Designing a minibinder against ribosomal RNA large subunit methyltransferase H

An arginine projected from a helix of the target, ribosomal RNA large subunit methyltransferase H from Verrucomicrobiota, a short way along from a patch of leucine and valine. A helical minibinder of 91 residues was modelled against this site. Every effect on binding described here was computed, as was every structure, and none was measured.

Target sequence: MRWRIVAVGKPRLSYARDGIDEYLARLRNFGTIEVETVKASTQDKEGKALLEKSEGCFRLVMDERGKMFTSRAFSTELEKIELHPKKPCALIVGGADGLIPAVREKADLIWSLTTGTLQHELALVVALEQIYRACTIKAGLPYHRD

Starting binder: DDEEDEEFEREIEELEREAWRSPERNAAMLTAFLFLAAIILRAYRRGEGISPDQLEGARLMKRIARRLYQESPDEIFLRAYFILRRLAELA

The predicted pose of the binder on its target:
């Protein structure tokens, strides 16, 4: 599976940066991952850049209004996305102030990690862990051998 | 003191593995939290201290673990809460 991580700003929080780097390294065992950084600015400029950098991708948009999944259900969703192998999946992560409606309107799937708000850098770490977990489920690794 | 910190790190790693194996979404999410907690503790053990950003992260994750416990009183959320509280207290 080909991933594109399209996120506003580089990780500024040291603990989040280390977490992101580790999960990206683990995910590279399952496919290709590219990271596209959008400069932090106004919501409108961020939204336009997020859409531009995800052009031609399946857009998986992180938003608290999105759908929540169990780990197995999310693994199934990713498998469905893989059945359309002609475009990469873009994980789209907004900045501190969130996303403009245009980004949500152009999403192929809107994903929520939990009830309530997560800081956007923590949200990215959690999202990458959830994607990694789903990949291990699909591969039949020890976590899901039963 | 150093022995206590080493045991604390093992406690975090053990709970991370439990969260990793959990079929329940909210408990599984703790995997990321406990991984980050271990990173923060390792930096502290290297003499780097706990930065304001790391402290805010630990406090945020602690608040989330508390909320998860209040929604579903599984012991894993309570254990994660106390780990994150203890981590924040090292600051």
């Amino acid at each position: 599976m080909r991933w594109r991580i399209v996120a506003v700003g580089k990780p500024r929080l040291s603990y989040a940066r280390d977490g992101i780097d580790e999960y990206l390294a683990r995910l590279r065992n399952f496919g290709t991952i590219e990271v596209e950084t959008v400069k932090a600015s106004t919501q409108d400029k961020e939204g336009k850049a997020l859409l531009e950098k995800s052009e031609g991708c399946f857009r998986l948009v992180m938003d608290e209004r999105g759908k929540m999944f169990t780990s197995r259900a999310f693994s199934t969703e990713l498998e469905k996305i893989e059945l359309h192998p002609k475009k990469p999946c873009a994980l789209i992560v907004g900045g501190a102030d969130g996303l403009i409606p245009a980004v949500r309107e152009k999403a192929d799937l809107i994903w929520s990690l939990t009830t309530g708000t997560l800081q956007h850098e923590l949200a990215l770490v959690v999202a990458l862990e959830q994607i990694y977990r789903a990949c291990t489920i699909k591969a039949g690794l020890p976590y899901h051998r039963d | 003191d150093d022995e206590e910190d080493e045991e604390f790190e093992r406690e975090i790693e053990e709970l991370e593995r439990e969260a990793w194996r959990s079929p329940e979404r909210n408990a599984a999410m703790l995997t990321a939290f406990l991984f980050l907690a271990a990173i923060i503790l390792r930096a502290y053990r290297r003499g780097e201290g706990i930065s304001p950003d790391q402290l805010e992260g630990a406090r945020l994750m602690k608040r989330i673990a508390r909320r998860l416990y209040q929604e579903s009183p599984d012991e894993i959320f309570l254990r994660a809460y106390f780990i994150l509280r203890r981590l924040a207290e090292l600051a």

Each round mutated the template, meaning the best design so far. Throughout, mutated residues belong to the binder and the partners they touched to the target.

The first round put threonine in place of Ile39, phenylalanine in place of Leu60, histidine in place of Leu68 and aspartate in place of Glu71. Ile39 had rested on Asp18 and Leu60 on Leu122, while the others grazed Thr114 and Thr115. The variant came out far behind in the prediction. It could not be placed reliably, leaving the cause open.

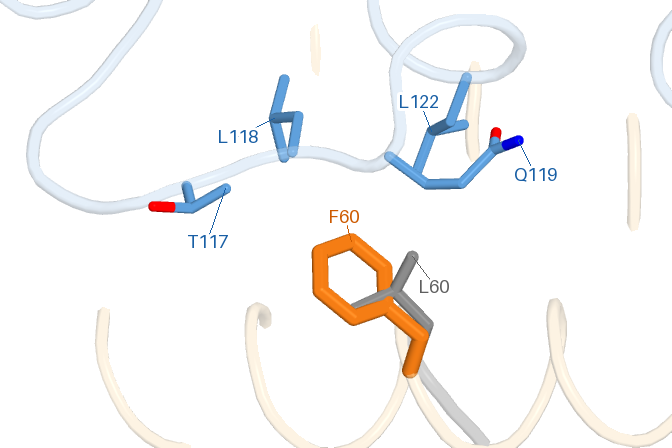
Phenylalanine in place of Leu60, overlaid on the template's pose near target Gln119 and Leu122, with the old side chain gray, the new orange and the target blue. These views use one predicted model apiece and draw its polar contacts as dashes; the discussion ignores those that don't recur across predictions.

Next came glutamate in place of Trp20, leucine in place of Phe35 and glutamate in place of Gln54. Trp20 had lain against Tyr132, Arg133, Thr136 and Tyr143, and Phe35 against Gly19, Glu22 and Tyr23; Gln54 skimmed Ser14 and Tyr15. This design came out ahead in the prediction and became the template. Glu20 kept Tyr143 and a backbone hydrogen bond to Arg133, Leu35 kept Glu22 and Tyr23, and Glu54 settled against Tyr15. An acid may have suited the arginine-rich surroundings of position 20, though no mutation was tested alone.

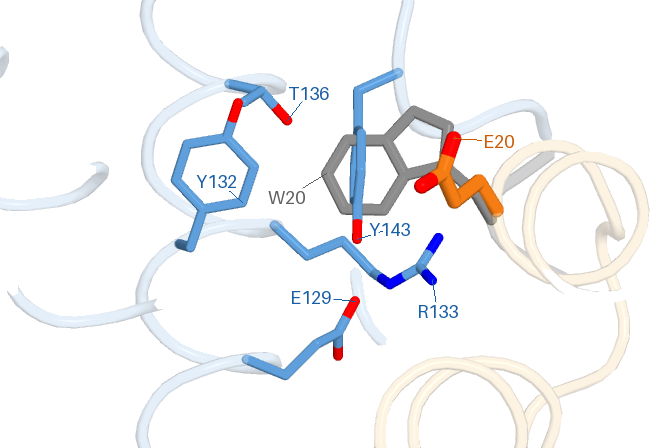
Glutamate in place of Trp20, beside target Arg133 and Tyr143.

Round three introduced phenylalanine in place of Glu16, glutamate in place of both Pro23 and Leu60, and lysine in place of Ile76. Glu16 had brushed Arg26, Pro23 touched Asp146 and Leu60 met Leu122; Ile76 had no lasting partner. The prediction put the variant ahead, and all four mutations were carried forward. Glu23 formed a salt bridge with Arg72, Glu60 hydrogen-bonded to the Gln119 backbone while retaining Leu122, and binder Glu20 now paired with Arg26. These polar links probably contributed together.

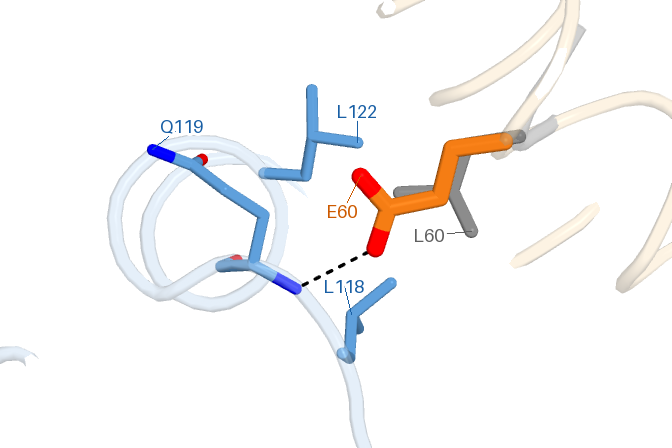
Glutamate in place of Leu60, beside target Gln119 and Leu122.

The fourth round tried asparagine in place of Phe16, serine in place of Glu20, alanine in place of Glu23 and lysine in place of Glu60. Phe16 had made only glancing contact, whereas the glutamates held Arg26, Arg72 and Gln119. The result fell far behind in the prediction. No dependable pose emerged, plausibly because three acidic anchors disappeared at once.

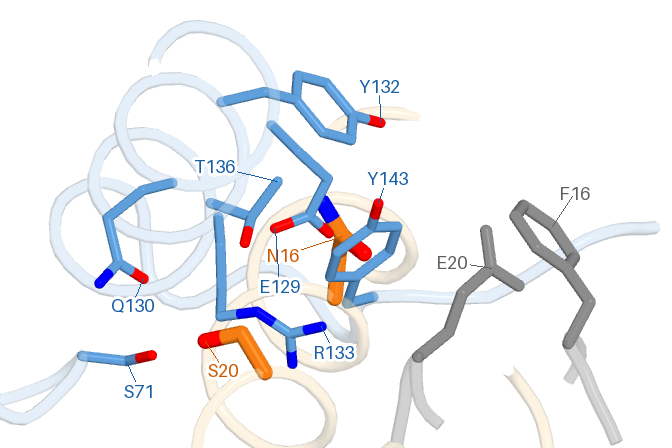
Serine in place of Glu20 and asparagine in place of Phe16, overlaid on the template's pose near target Arg133 and Tyr143.

Glutamine in place of Glu20, valine in place of Ile40 and tryptophan in place of Ile64 followed. The originals had respectively paired with Arg26, rested on Tyr15 and grazed Thr117 and Leu118. In the prediction this variant came out far behind. Val40 kept Tyr15 and Trp64 reached Thr114, Gly116 and Leu118, but neutral Gln20 lacked the salt bridge. Binder Met29 and Phe33 also lost contacts, perhaps through crowding by the tryptophan.

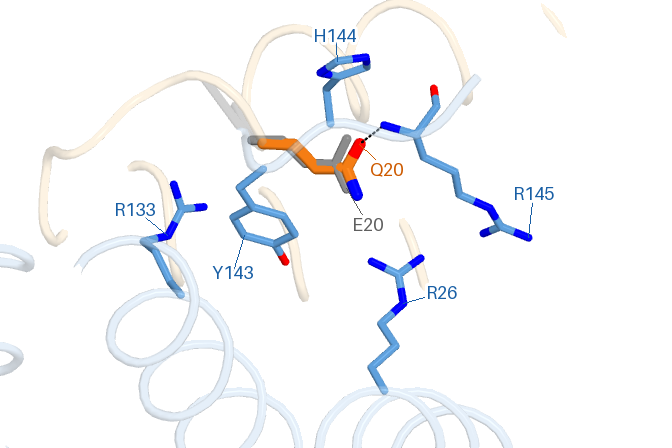
Glutamine in place of Glu20, near target Arg26 and Arg133.

Round six combined methionine in place of Glu23, tyrosine in place of Leu35, leucine in place of Ile39 and phenylalanine in place of Leu68. Glu23 had paired with Arg72, Leu35 touched Glu22 and Tyr23, Ile39 touched Tyr15 and Asp18, and Leu68 skimmed Thr114. The prediction left the combination far behind. Met23 met Ile137, Tyr35 met Gly19 and Glu22, Leu39 kept only Asp18, and Phe68 lay on Thr114. The new packing apparently could not offset the lost partners.

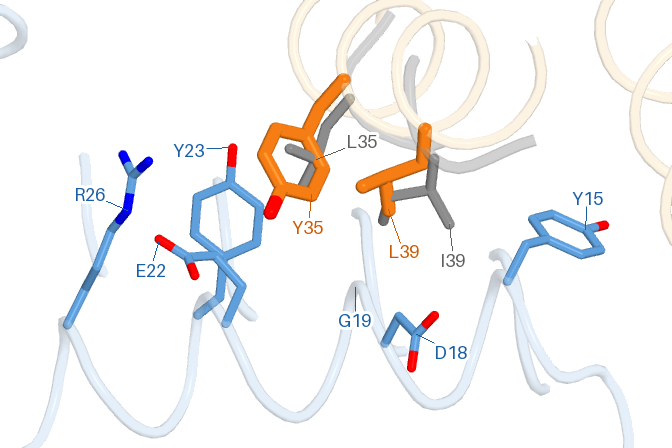
Tyrosine in place of Leu35 and leucine in place of Ile39, near target Asp18 and Glu22.

The seventh round put leucine in place of both Glu23 and Ile64, and histidine in place of Leu36. Glu23 had engaged Arg72, Ile64 scarcely reached the target, and Leu36 sat against Tyr15 and Val125. This design finished far behind in the prediction. Its placement was uncertain, but a polar ring may have suited that nonpolar patch poorly.

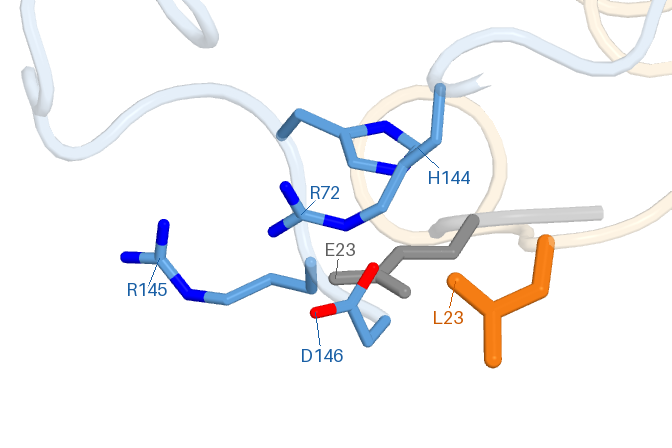
Leucine in place of Glu23, near target Arg72 and Asp146.

Valine in place of Glu13, Arg21 and Leu36 was then combined with tryptophan in place of Glu54. Leu36 and Glu54 had shared Tyr15, Arg21 brushed Tyr143, and Glu13 had no regular partner. The variant came out far behind in the prediction, without a credible pose. Shrinking one neighbour of Tyr15 while enlarging another possibly spoiled the fit.

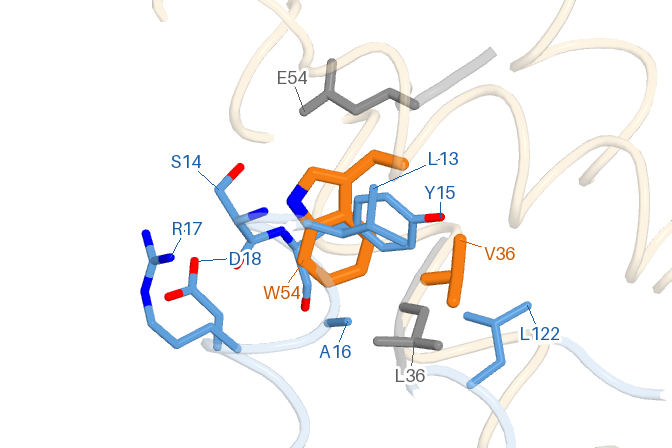
Tryptophan in place of Glu54 and valine in place of Leu36, overlaid on the template's pose around target Tyr15.

Round nine used leucine in place of Met29, glutamine in place of Leu36 and asparagine in place of Asp53. Met29 had spanned Leu113, Thr114, Leu118 and Val126, Leu36 touched Tyr15 and Val125, and Asp53 met Leu13. The prediction placed it far behind. No trustworthy complex resulted, so disrupted hydrophobic packing was only a plausible cause.

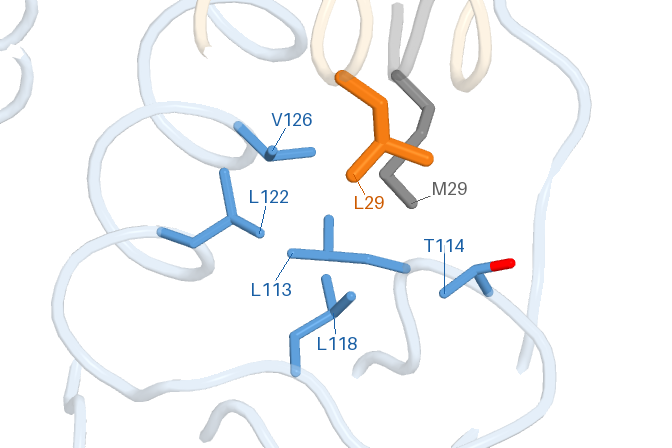
Leucine in place of Met29, near target Leu113, Leu118 and Val126.

The tenth round brought lysine in place of Phe16, glutamate in place of Ala27, leucine in place of Ile64 and tryptophan in place of Arg67. Only Arg67 had made a firm contact, a hydrogen bond to Thr115. These mutations came out far behind in the prediction. Leu64 met Leu118 and Trp67 covered Thr115 and Gly116, while Lys16 and Glu27 found no stable partners. Losing that hydrogen bond, along with the bridge from binder Glu20 to Arg26, may have outweighed the packing.

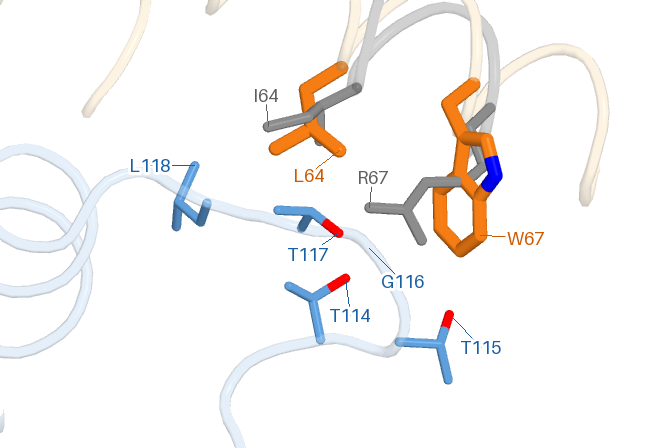
Tryptophan in place of Arg67 and leucine in place of Ile64, near target Thr115 and Leu118.

Round eleven tried serine in place of Ala28, glutamate in place of Lys62 and leucine in place of Phe77. Ala28 had rested on Gln130, and the others had no persistent contact. The design came out ahead in the prediction and became the template. Ser28 retained Gln130 and added hydrogen bonds to Glu129 and Arg133, while Glu62 and Leu77 still lacked partners. A small hydroxyl joining two charged residues offered the likeliest explanation, although it was not isolated.

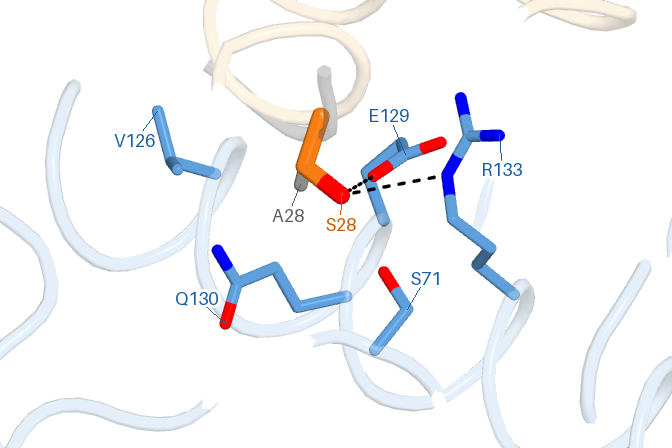
Serine in place of Ala28, beside target Glu129, Gln130 and Arg133.

The next variant carried glutamine in place of Ala19, tryptophan in place of Glu20, valine in place of Ile40 and aspartate in place of Glu54. Ala19 and Glu20 had made backbone hydrogen bonds to Arg133, Glu20 also bridged to Arg26, and the others touched Tyr15. It landed far behind in the prediction. Gln19 and Val40 preserved their contacts and Asp54 added a hydrogen bond to Ser14, but Trp20 merely leaned on Tyr143, suggesting that the polar links lost there mattered.

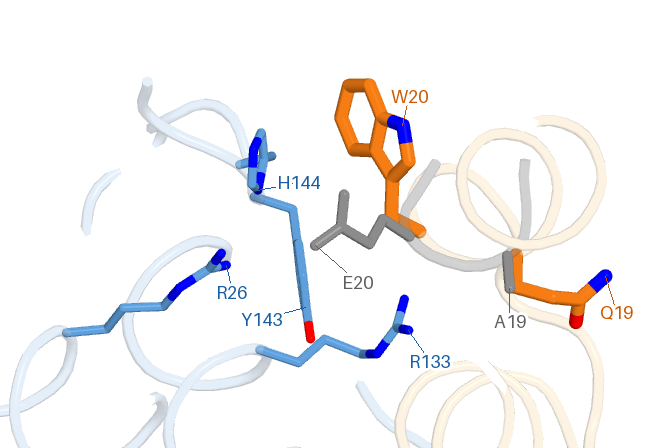
Tryptophan in place of Glu20 and glutamine in place of Ala19, near target Arg26 and Arg133.

Round thirteen put asparagine in place of Ser28, leucine in place of Met29 and phenylalanine in place of Leu36. Ser28 had bonded to Glu129 and Arg133, Met29 touched Thr114 and Val126, and Leu36 met Tyr15 and Val125. The prediction had this design far behind. Asn28 exchanged Arg133 for Ser71, Leu29 exchanged Thr114 for Leu118, and Phe36 added Ala16 and Leu122. This closely fitted face of the helix perhaps tolerated extra bulk poorly.

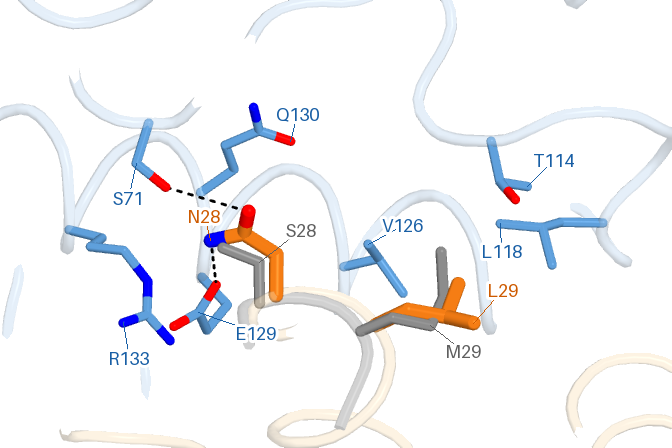
Asparagine in place of Ser28 and leucine in place of Met29, near target Ser71, Val126 and Glu129.

Tryptophan in place of Glu20 was next joined by alanine in place of both Ser28 and Glu60. Between them, the originals had bonded to Arg26, Glu129, Arg133 and Gln119. The variant came out far behind in the prediction. Trp20 lay on Arg133 and Tyr143 with its backbone bond intact, Ala28 kept Gln130, and Ala60 hardly reached Leu122. Packing seemed a poor substitute for the polar side chains.

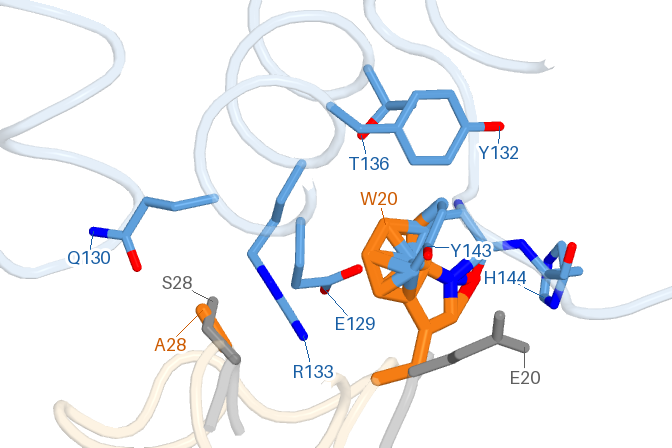
Tryptophan in place of Glu20 and alanine in place of Ser28, near target Arg133 and Tyr143.

Round fifteen introduced aspartate in place of Ala19, glutamine in place of Glu20, methionine in place of Leu35 and valine in place of Glu71. Ala19 had bonded to Arg133, Glu20 to Arg26 and Arg133, and Glu71 to Thr115, while Leu35 touched Glu22 and Tyr23. This set came out behind in the prediction. Asp19 and Met35 preserved their contacts, and Gln20 kept Arg133 and met Tyr143, so the missing Arg26 and Thr115 links were the probable cost.

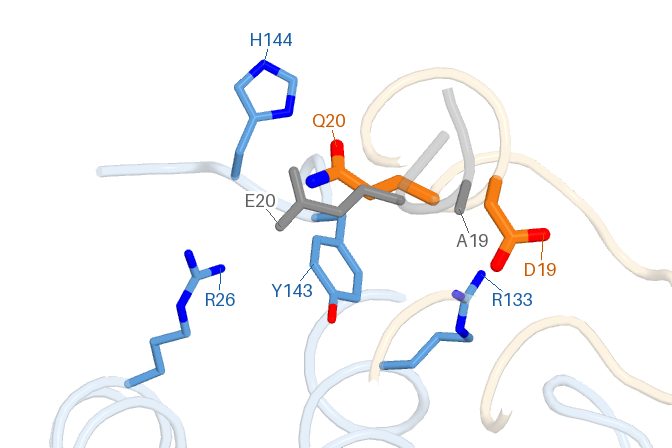
Glutamine in place of Glu20 and aspartate in place of Ala19, near target Arg26 and Arg133.

Then came lysine in place of Ala27, tyrosine in place of Thr31, methionine in place of Phe33 and isoleucine in place of Glu60. Ala27 had grazed Arg133, Thr31 hydrogen-bonded to it, Phe33 touched Leu118, and Glu60 held Gln119 and Leu122. The prediction put the variant far behind and yielded no reliable arrangement. A bulky ring and a positive charge near Arg133 may both have interfered.

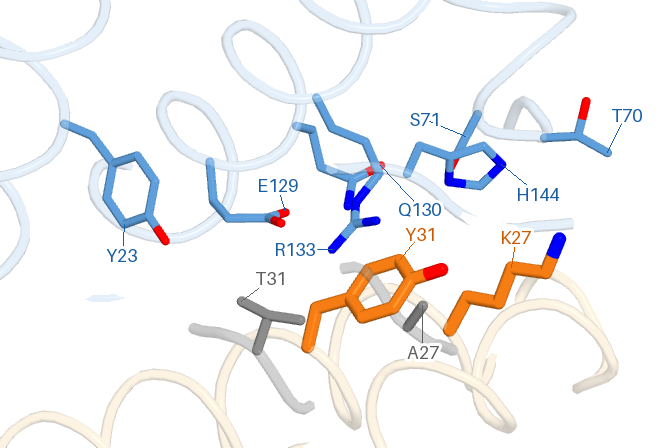
Tyrosine in place of Thr31 and lysine in place of Ala27, near target Glu129 and Arg133.

Round seventeen tried tyrosine in place of Phe16, arginine in place of Glu20 and proline in place of Glu23. Phe16 had skimmed Tyr23 and Arg26, and the glutamates paired with Arg26 and Arg72. The design came out behind in the prediction. Tyr16 stayed peripheral, Arg20 met Tyr143 and Pro23 returned to Asp146. Both salt bridges vanished, as did the bond from binder Ser22 to Arg133, which likely explained the decline.

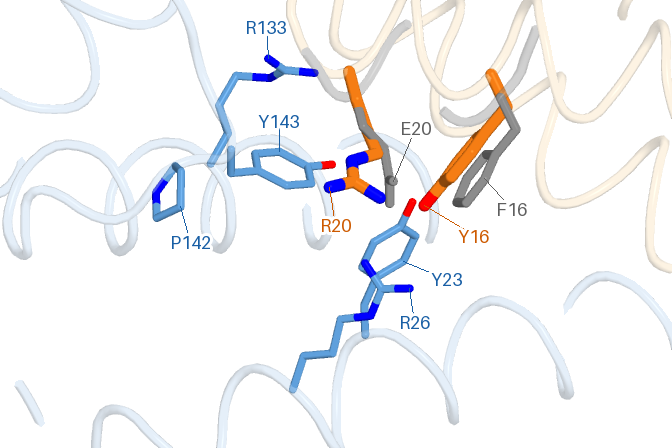
Arginine in place of Glu20 and tyrosine in place of Phe16, near target Arg26 and Tyr143.

The best design was therefore that of round eleven, which also carried the mutations of rounds two and three. It came out far ahead of the start in the prediction, with a confidently modelled interface.

Final binder: DDEEDEEFEREIEELFREAERSEERNASMLTAFLLLAAIILRAYRRGEGISPDELEGAREMERIARRLYQESPDEKLLRAYFILRRLAELA

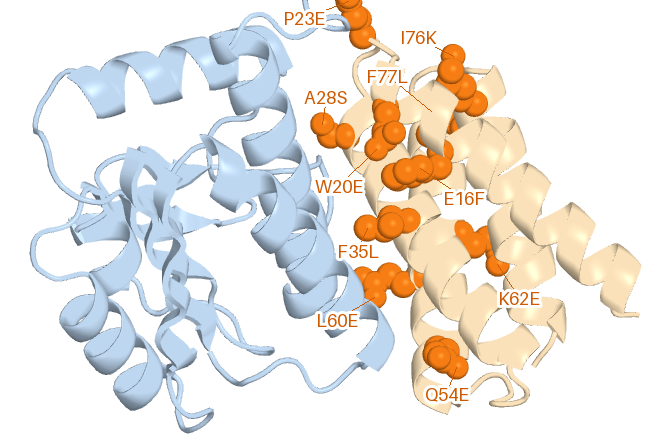
The final complex, with the target pale blue, the binder pale orange and side chains differing from the start as orange spheres.

The predictions favored a binder that surrounded target Arg133 with hydrogen bonds, from the backbone at positions 19, 20 and 22 and from small hydroxyl residues at 28 and 31. They favored glutamates at binder positions 20, 23, 60 and 71, facing target Arg26, Arg72, the Gln119 backbone and Thr115. Between these lay a nonpolar strip: binder Met29, Ala32, Phe33 and Leu36 against target Leu118, Val125 and Val126, Leu35 against Tyr23, and Ile39 and Ile40 against Tyr15. Since mutations always came in groups, individual preferences remained inferences. The predictions argued against removing those acids, putting larger residues at 28 or 31, or making Leu36 smaller, polar or aromatic, even where new packing appeared.